# Mutating a minibinder against an archaeal PRC-barrel domain-containing protein

Target sequence: MLEEASELMGLQVYTSAGIYLGNVTNLVIDIDKKKVEGLFINETNPLLVEESKAVSVPFRWIQSIGDIIILRYFPKRVSSKKPAAKI

Starting binder sequence: RRVRFVEIEDPDGSIVFAIEDEFEFKSGGKILRILLKRKGEESRKEFLRKAIEALREIKKSGEKFSEEFLEALDILEEALEELLEEEEEEEEQ

The two are predicted to dock like this:
């Protein structure tokens, strides 16, 4: 639950394999689905995400939240791909 | 400001971002940053209407939110309402 949303800001995020992904910079609200969607990481580990690009991680991918955030799922490596995104 | 990011394909479907503005709320030395995620390209007026409705529905959702978070949502909603009023006035005149 998001009882302390500001406490999520700055937390380190790790994959289930223990690989550092990045730090939370923003909470994401989906205005189409009308819900708090997940967390935004503005700068990512380049070993996981090409060019350290920003990613949005939906809450359903989160395994636990404490002093750090652990994801239950994340691709081994994310490539730059843009077919569906509009700028 | 606009933000670039990598779309991560979800097993349920793709998530597509076009984010117009980032909002920052500061209280008691804590910072909360909120991004409004939308799908597709709607007019600025349509975006504002959807965002306001979404915030209202989130506040009514029955989820437990801190008073600090609820206050941030109220402030954001008021800011969006003000922007929408400006857009509507410009169209009428």
């Amino acid at each position: 639950m998001l009882e302390e949303a500001s406490e999520l800001m700055g937390l380190q995020v790790y994959t289930s394999a223990g690989i550092y992904l990045g730090n939370v910079t923003n909470l994401v609200i989906d205005i189409d689905k009308k819900k708090v969607e997940g967390l935004f990481i503005n700068e990512t580990n380049p070993l996981l995400v090409e060019e350290s690009k920003a990613v949005s991680v939906p809450f359903r991918w989160i395994q636990s939240i404490g002093d750090i955030i652990i994801l239950r799922y994340f691709p081994k490596r994310v490539s730059s791909k843009k077919p569906a995104a509009k700028i | 400001r606009r933000v670039r990011f990598v779309e991560i394909e979800d097993p349920d479907g793709s998530i597509v971002f076009a984010i117009e503005d980032e909002f920052e709320f500061k209280s008691g030395g804590k910072i909360l940053r909120i991004l409004l995620k939308r799908k597709g390209e709607e007019s600025r007026k349509e975006f504002l209407r959807k965002a306001i409705e979404a915030l209202r529905e989130i506040k009514k959702s029955g989820e437990k939110f801190s008073e600090e978070f609820l206050e941030a949502l109220d402030i954001l909603e008021e800011a969006l309402e003000e922007l929408l009023e400006e857009e509507e006035e410009e169209e009428e005149q």

No experiments stand behind these structures and binding outcomes; all are computed predictions.

## Trial 1: R4D+D12R+I58Y

Binder I58, in the first helix, rests against target I29, K34, K35 and V36. Binder R4 grazes target A54, and binder D12 has no steady partner. Suppose these mutations were present. Would this become a poorer binder?

Prediction: Yes, a far poorer one. Binder D4 gains a salt bridge to target K82, but Y58 loses target I29. The aromatic ring may be too bulky for this spot.

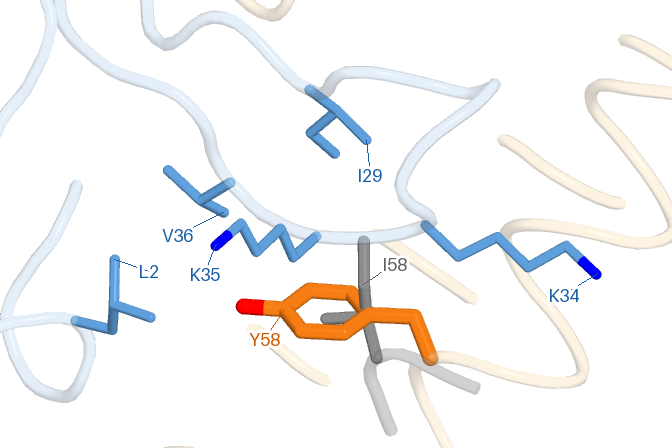
I58Y with target L2, I29 and K34–V36; the old side chain is gray, the new one orange and target residues blue. Only one of the repeated predictions is pictured each time, with dashes for its possible hydrogen bonds; the description keeps to bonds found in a majority of the models.

## Trial 2: V3I+E41Q+E53Q

Binder V3 and E41 touch target F40 and K86, respectively, while E53 forms a salt bridge with target K34. Could these mutations weaken the interaction?

Prediction: Unlikely; it should stay similar. None of the replacements holds a steady contact, suggesting that those interactions are dispensable. The starting binder remains the parent sequence.

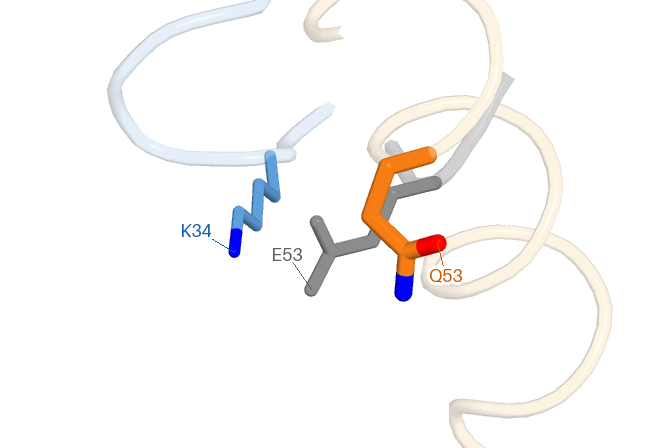
E53Q beside target K34.

## Trial 3: I31N+I58Q+K64N

Binder I31 grazes target S6 and M9, I58 meets target I29 and K34–V36, and K64 touches target E3. Is binding gained or reduced?

Prediction: Greatly reduced. Q58 hydrogen-bonds to the backbone of target K34 but loses target I29 and V36. A polar amide probably suits that hydrophobic patch poorly, though the other mutations may contribute.

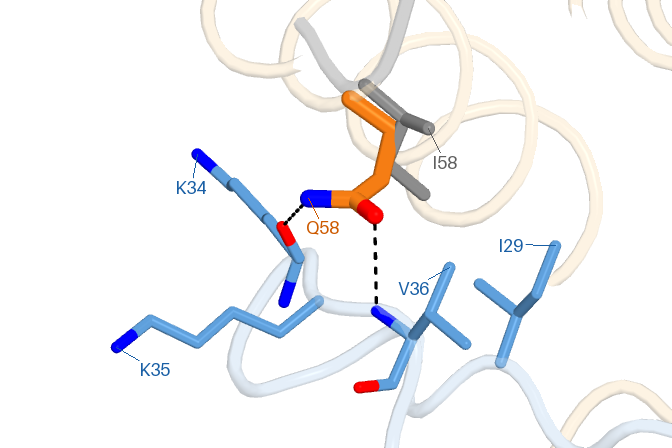
I58Q with target I29 and K34–V36.

## Trial 4: E7L+V16I+L35H

Binder L35, on the third strand, touches target N26 and F40 and shares backbone hydrogen bonds with target L27 and I29. Binder E7 and V16 lack steady contacts. Say we engineered these mutations in. Gain, loss, or no real change?

Prediction: Loss. H35 keeps the backbone bonds and meets target V28 and F40, but the binder shifts. Histidine's polarity or shape may be responsible.

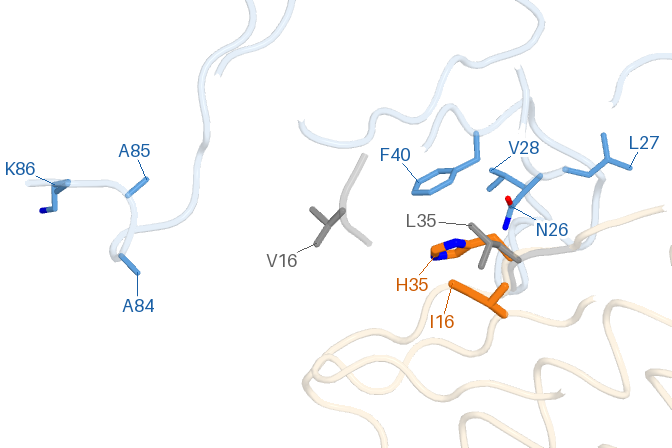
L35H+V16I with target residues including N26–V28 and F40.

## Trial 5: R4N+I34S+L35M

Binder I34 lies against target I29, next to the strand-pairing binder residue L35; R4 only brushes target A54. Does the binder bind better with these mutations?

Prediction: No, far worse. No reliable bound arrangement emerges, so new contacts are unknown. Losing hydrophobic bulk at position 34 is one plausible cause.

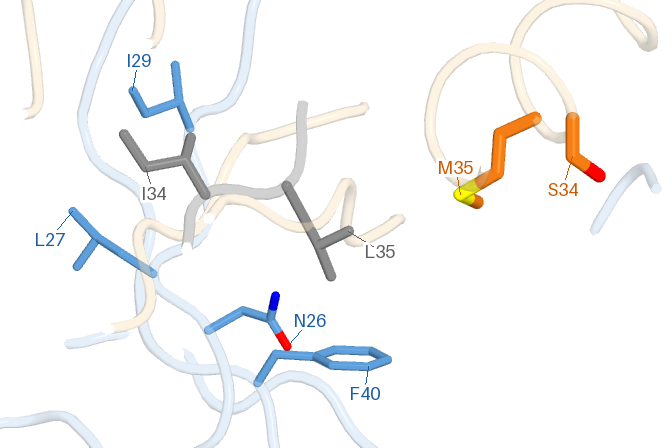
L35M+I34S laid onto the parent's pose, with target N26, L27, I29 and F40.

## Trial 6: F5E+K39R+E63Q

Binder F5, on the first strand, touches target F40 and A54. In the binder's loops, K39's backbone hydrogen-bonds to target D32, and E63 grazes target M1. Would these mutations make a poorer binder?

Prediction: No, about as good as before. E5 meets target P83 instead, and R39 keeps the backbone bond. The aromatic ring appears unnecessary. The parent sequence stays.

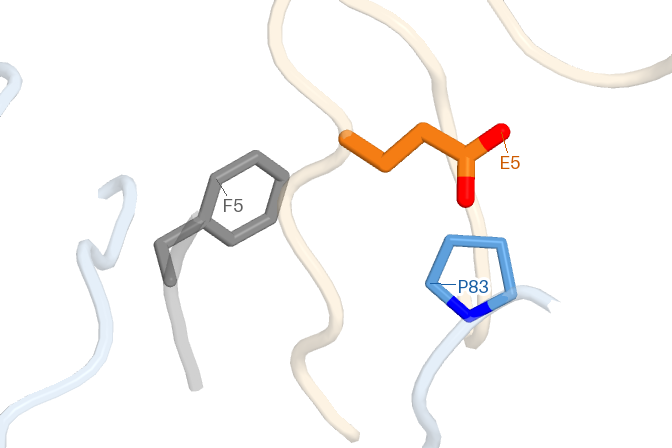
F5E near target P83, with the old binder laid onto the new pose.

## Trial 7: P11D+K37V+I58L

Binder loop residue P11 touches target W61, and I58 sits by target I29 and V36. On the binder's third strand, K37 forms salt bridges with target D30 and E37. Could these mutations weaken the interaction?

Prediction: Unlikely; they should strengthen it, and this becomes the parent sequence. The binder shifts, with D11 still on target W61 and L58 on target I29 and V36. V37 gives up the salt bridges but retains target V28 and backbone bonds to target I29 and I31. Valine's preference for strands or leucine's fit may help; neither is isolated.

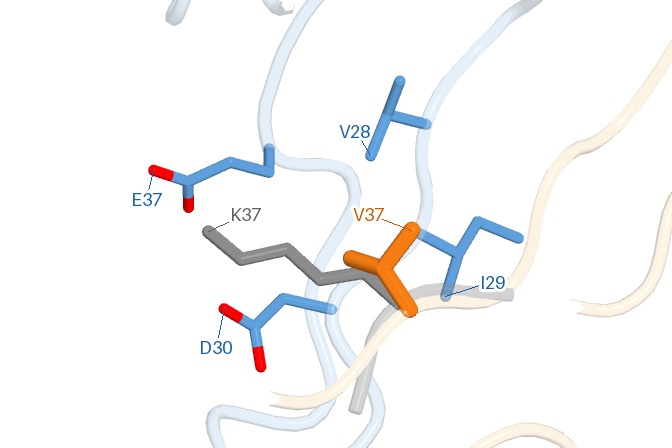
K37V with target V28–D30 and E37.

## Trial 8: I8V+E68D+E90L

Binder I8, on the first strand, now touches target F40. E68 and E90, in the binder's second helix, have no steady partners. Is binding gained or reduced?

Prediction: Neither; it is about unchanged, and the parent sequence stays. No replacement makes a lasting contact, so the lost touch on target F40 seems minor.

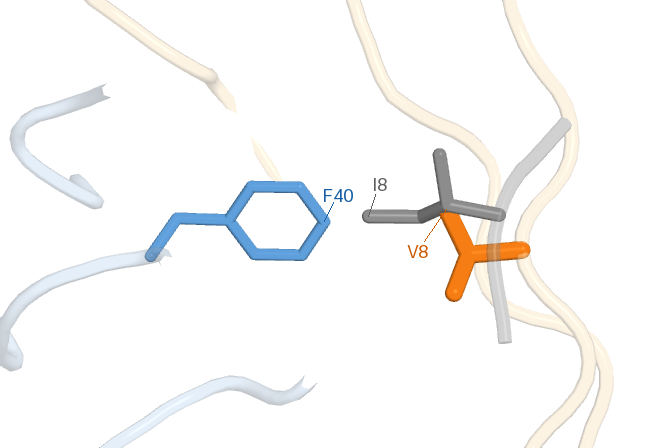
I8V beside target F40.

## Trial 9: E20V+I34Y+L35F+K50R

Binder I34 meets target I29, and L35 meets target N26 and F40. Binder E20 and K50 skim target N26 and I31, respectively. Say we introduced all four mutations. Gain, loss, or no real change?

Prediction: A large loss. The binder cannot be placed with confidence. Two adjacent aromatic rings may crowd the pairing strand.

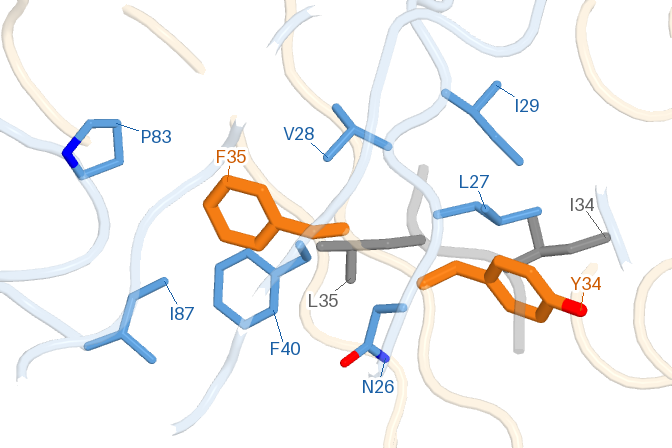
L35F+I34Y with target residues including N26–I29 and F40.

## Trial 10: I8N+L36Y+V37M+E53W

Binder L36 lies against target I29 and I31, and V37 against target V28 and D30. Binder I8 touches target F40, while E53 pairs with target K34. Does this variant bind better?

Prediction: No, far worse. Without a dependable complex, contacts cannot explain why, though tyrosine may overfill the space at position 36.

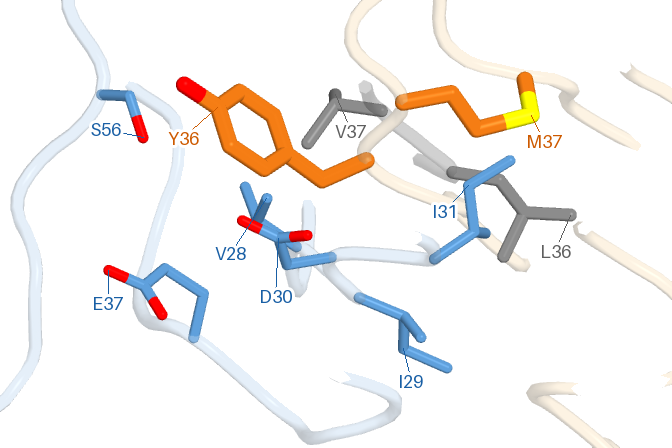
V37M+L36Y laid onto the parent's pose, with target V28–I31, E37 and S56.

## Trial 11: D11E+E20W+L35F

Binder D11 touches target W61, E20 brushes target N26, and L35 meets target N26 and F40. Suppose these mutations were present. Would the binder be poorer?

Prediction: Yes, poorer. F35 keeps leucine's contacts and adds target V28, while E11 and W20 only graze their partners. The contacts offer no clear explanation.

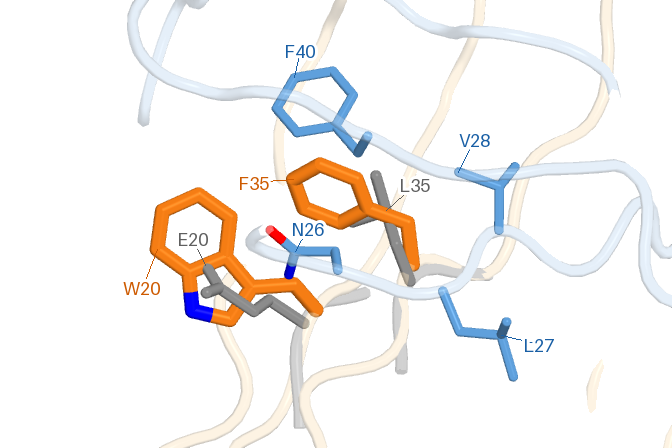
L35F+E20W with target N26–V28 and F40.

## Trial 12: E20R+L35F+A51G

Binder E20 and L35 lie by target N26, and A51, in the first helix, rests on target I31. Could these mutations weaken the interaction?

Prediction: Yes, they likely weaken it. F35 preserves leucine's contacts, R20 has no steady partner, and G51 scarcely reaches target I31. Every variant with L35F fares worse, hinting at a poor fit, though it is never tested alone.

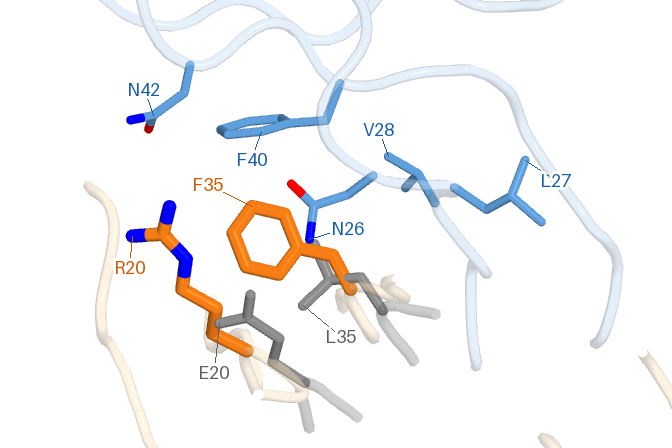
L35F+E20R with target N26–V28, F40 and N42.

## Trial 13: I8V+R38S+S66P+E68D

In the binder's loops, R38 touches target I31 and forms a salt bridge with target D32, while S66 hydrogen-bonds to target E3's backbone. Binder I8 meets target F40; binder E68 has no steady contact. Is binding gained or reduced?

Prediction: Gained, and all four mutations enter the parent sequence. S38 hydrogen-bonds to target D32, and P66 lies along target E3–A5. Despite the like charge of nearby target E4, D68 hydrogen-bonds to target S6 and the backbone of target A5 and S6, as aspartate often does at a helix's start. I8V and E68D brought no gain in trial 8, so proline may help position the aspartate.

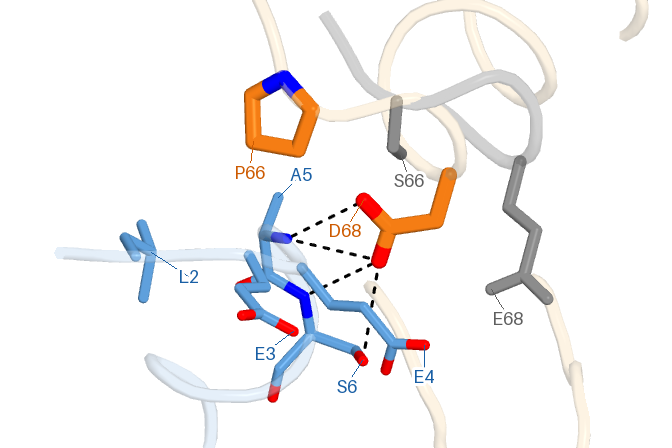
S66P+E68D with target L2–S6.

## Trial 14: D12E+V37T+A51G

Binder V37 touches target V28 and D30, A51 touches target I31, and binder D12 lacks a steady partner. Say we made these mutations. Gain, loss, or no real change?

Prediction: No real change, so the parent sequence stays. T37, branched like valine, keeps the strand pairing and adds a hydrogen bond to target I29's backbone. G51 again loosens its contact, which suggests it was not the main problem in trial 12.

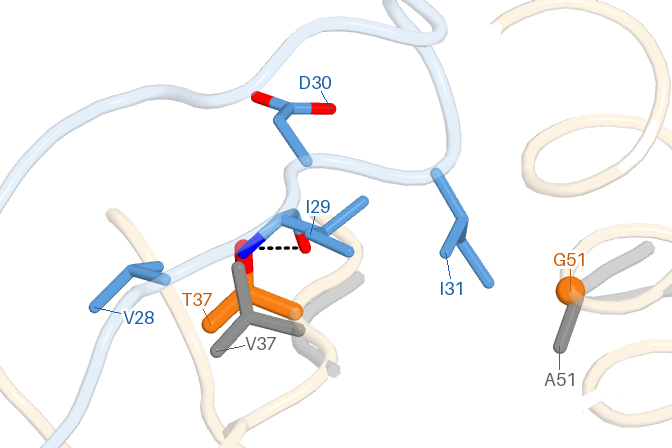
V37T+A51G with target V28–I31.

## Trial 15: I31Q+I34M+A54K

Binder A54, in the first helix, nestles against target I31 and K34. Binder I34 meets target I29, and binder I31 skims target S6 and M9. Does the binder bind better with these mutations?

Prediction: No, far worse. K54 hydrogen-bonds to target K33's backbone, but the binder shifts and M34 makes only glancing contacts. The longer side chains may disturb a close fit.

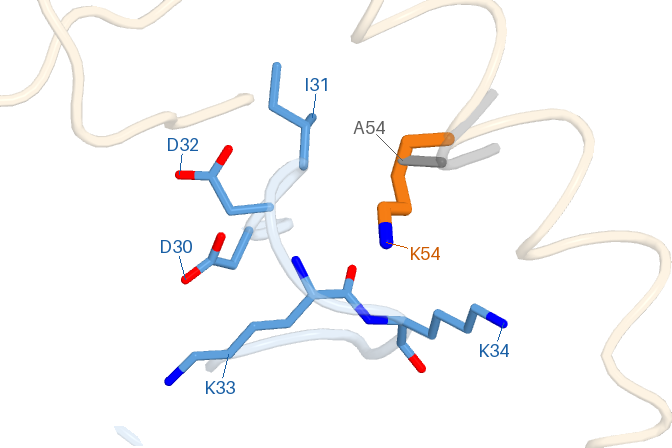
A54K with target D30–K34.

## Trial 16: I31F+L32R+K39P+A54L

Binder L32 covers target A5, S6, M9 and L27, with binder I31 at that patch's edge. Binder K39's backbone bonds to target D32, and A54 meets target I31 and K34. Would these mutations make a poorer binder?

Prediction: Yes, a far poorer one, with no trustworthy placement. Arginine may bring charge into a largely hydrophobic patch, proline may disrupt the backbone bond, and leucine may crowd target I31; their effects cannot be separated.

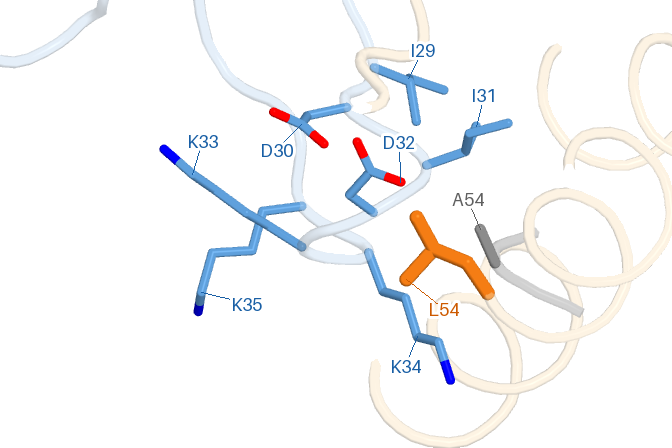
A54L laid onto the parent's pose, with target I29–K35.

## What this target wants from a binder

The best design comes from trial 13, carries I8V+P11D+K37V+R38S+I58L+S66P+E68D, and is predicted to bind far better than the start.

Final sequence: RRVRFVEVEDDDGSIVFAIEDEFEFKSGGKILRILLVSKGEESRKEFLRKAIEALRELKKSGEKFPEDFLEALDILEEALEELLEEEEEEEEQ

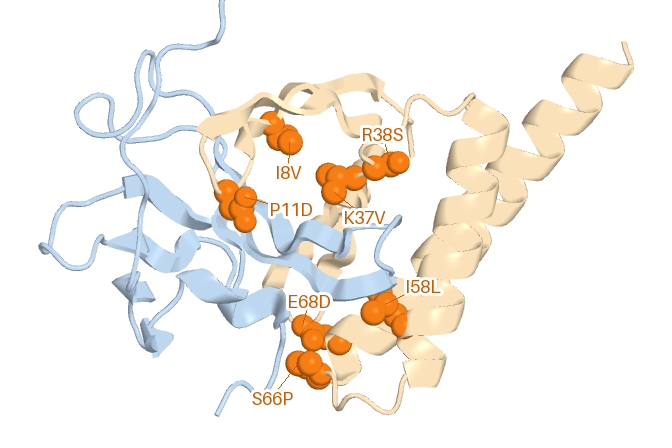
The final complex, with the target pale blue, the binder pale orange and mutated side chains as orange spheres.

The predictions favor a binder strand whose residues 33, 35 and 37 pair with the backbone of target L27, I29 and I31. They favor aliphatic L32, I34, L35 and L36 along it, followed by valine or threonine.

Beside that strand, binder F47, a small residue at 54, aliphatic L58 and F69 together cover target L27, I29, I31 and V36. Binder S38 and K39 hydrogen-bond to target D32, while P66 and D68 engage target E3–S6.

The salt bridges from binder positions 37 and 53 appear expendable. The predictions disfavor aromatic or polar replacements at 34–36 and 58, methionine at 34 or 35, charge at 32 and bulk at 54, although each lesson rests on mutations made in combination.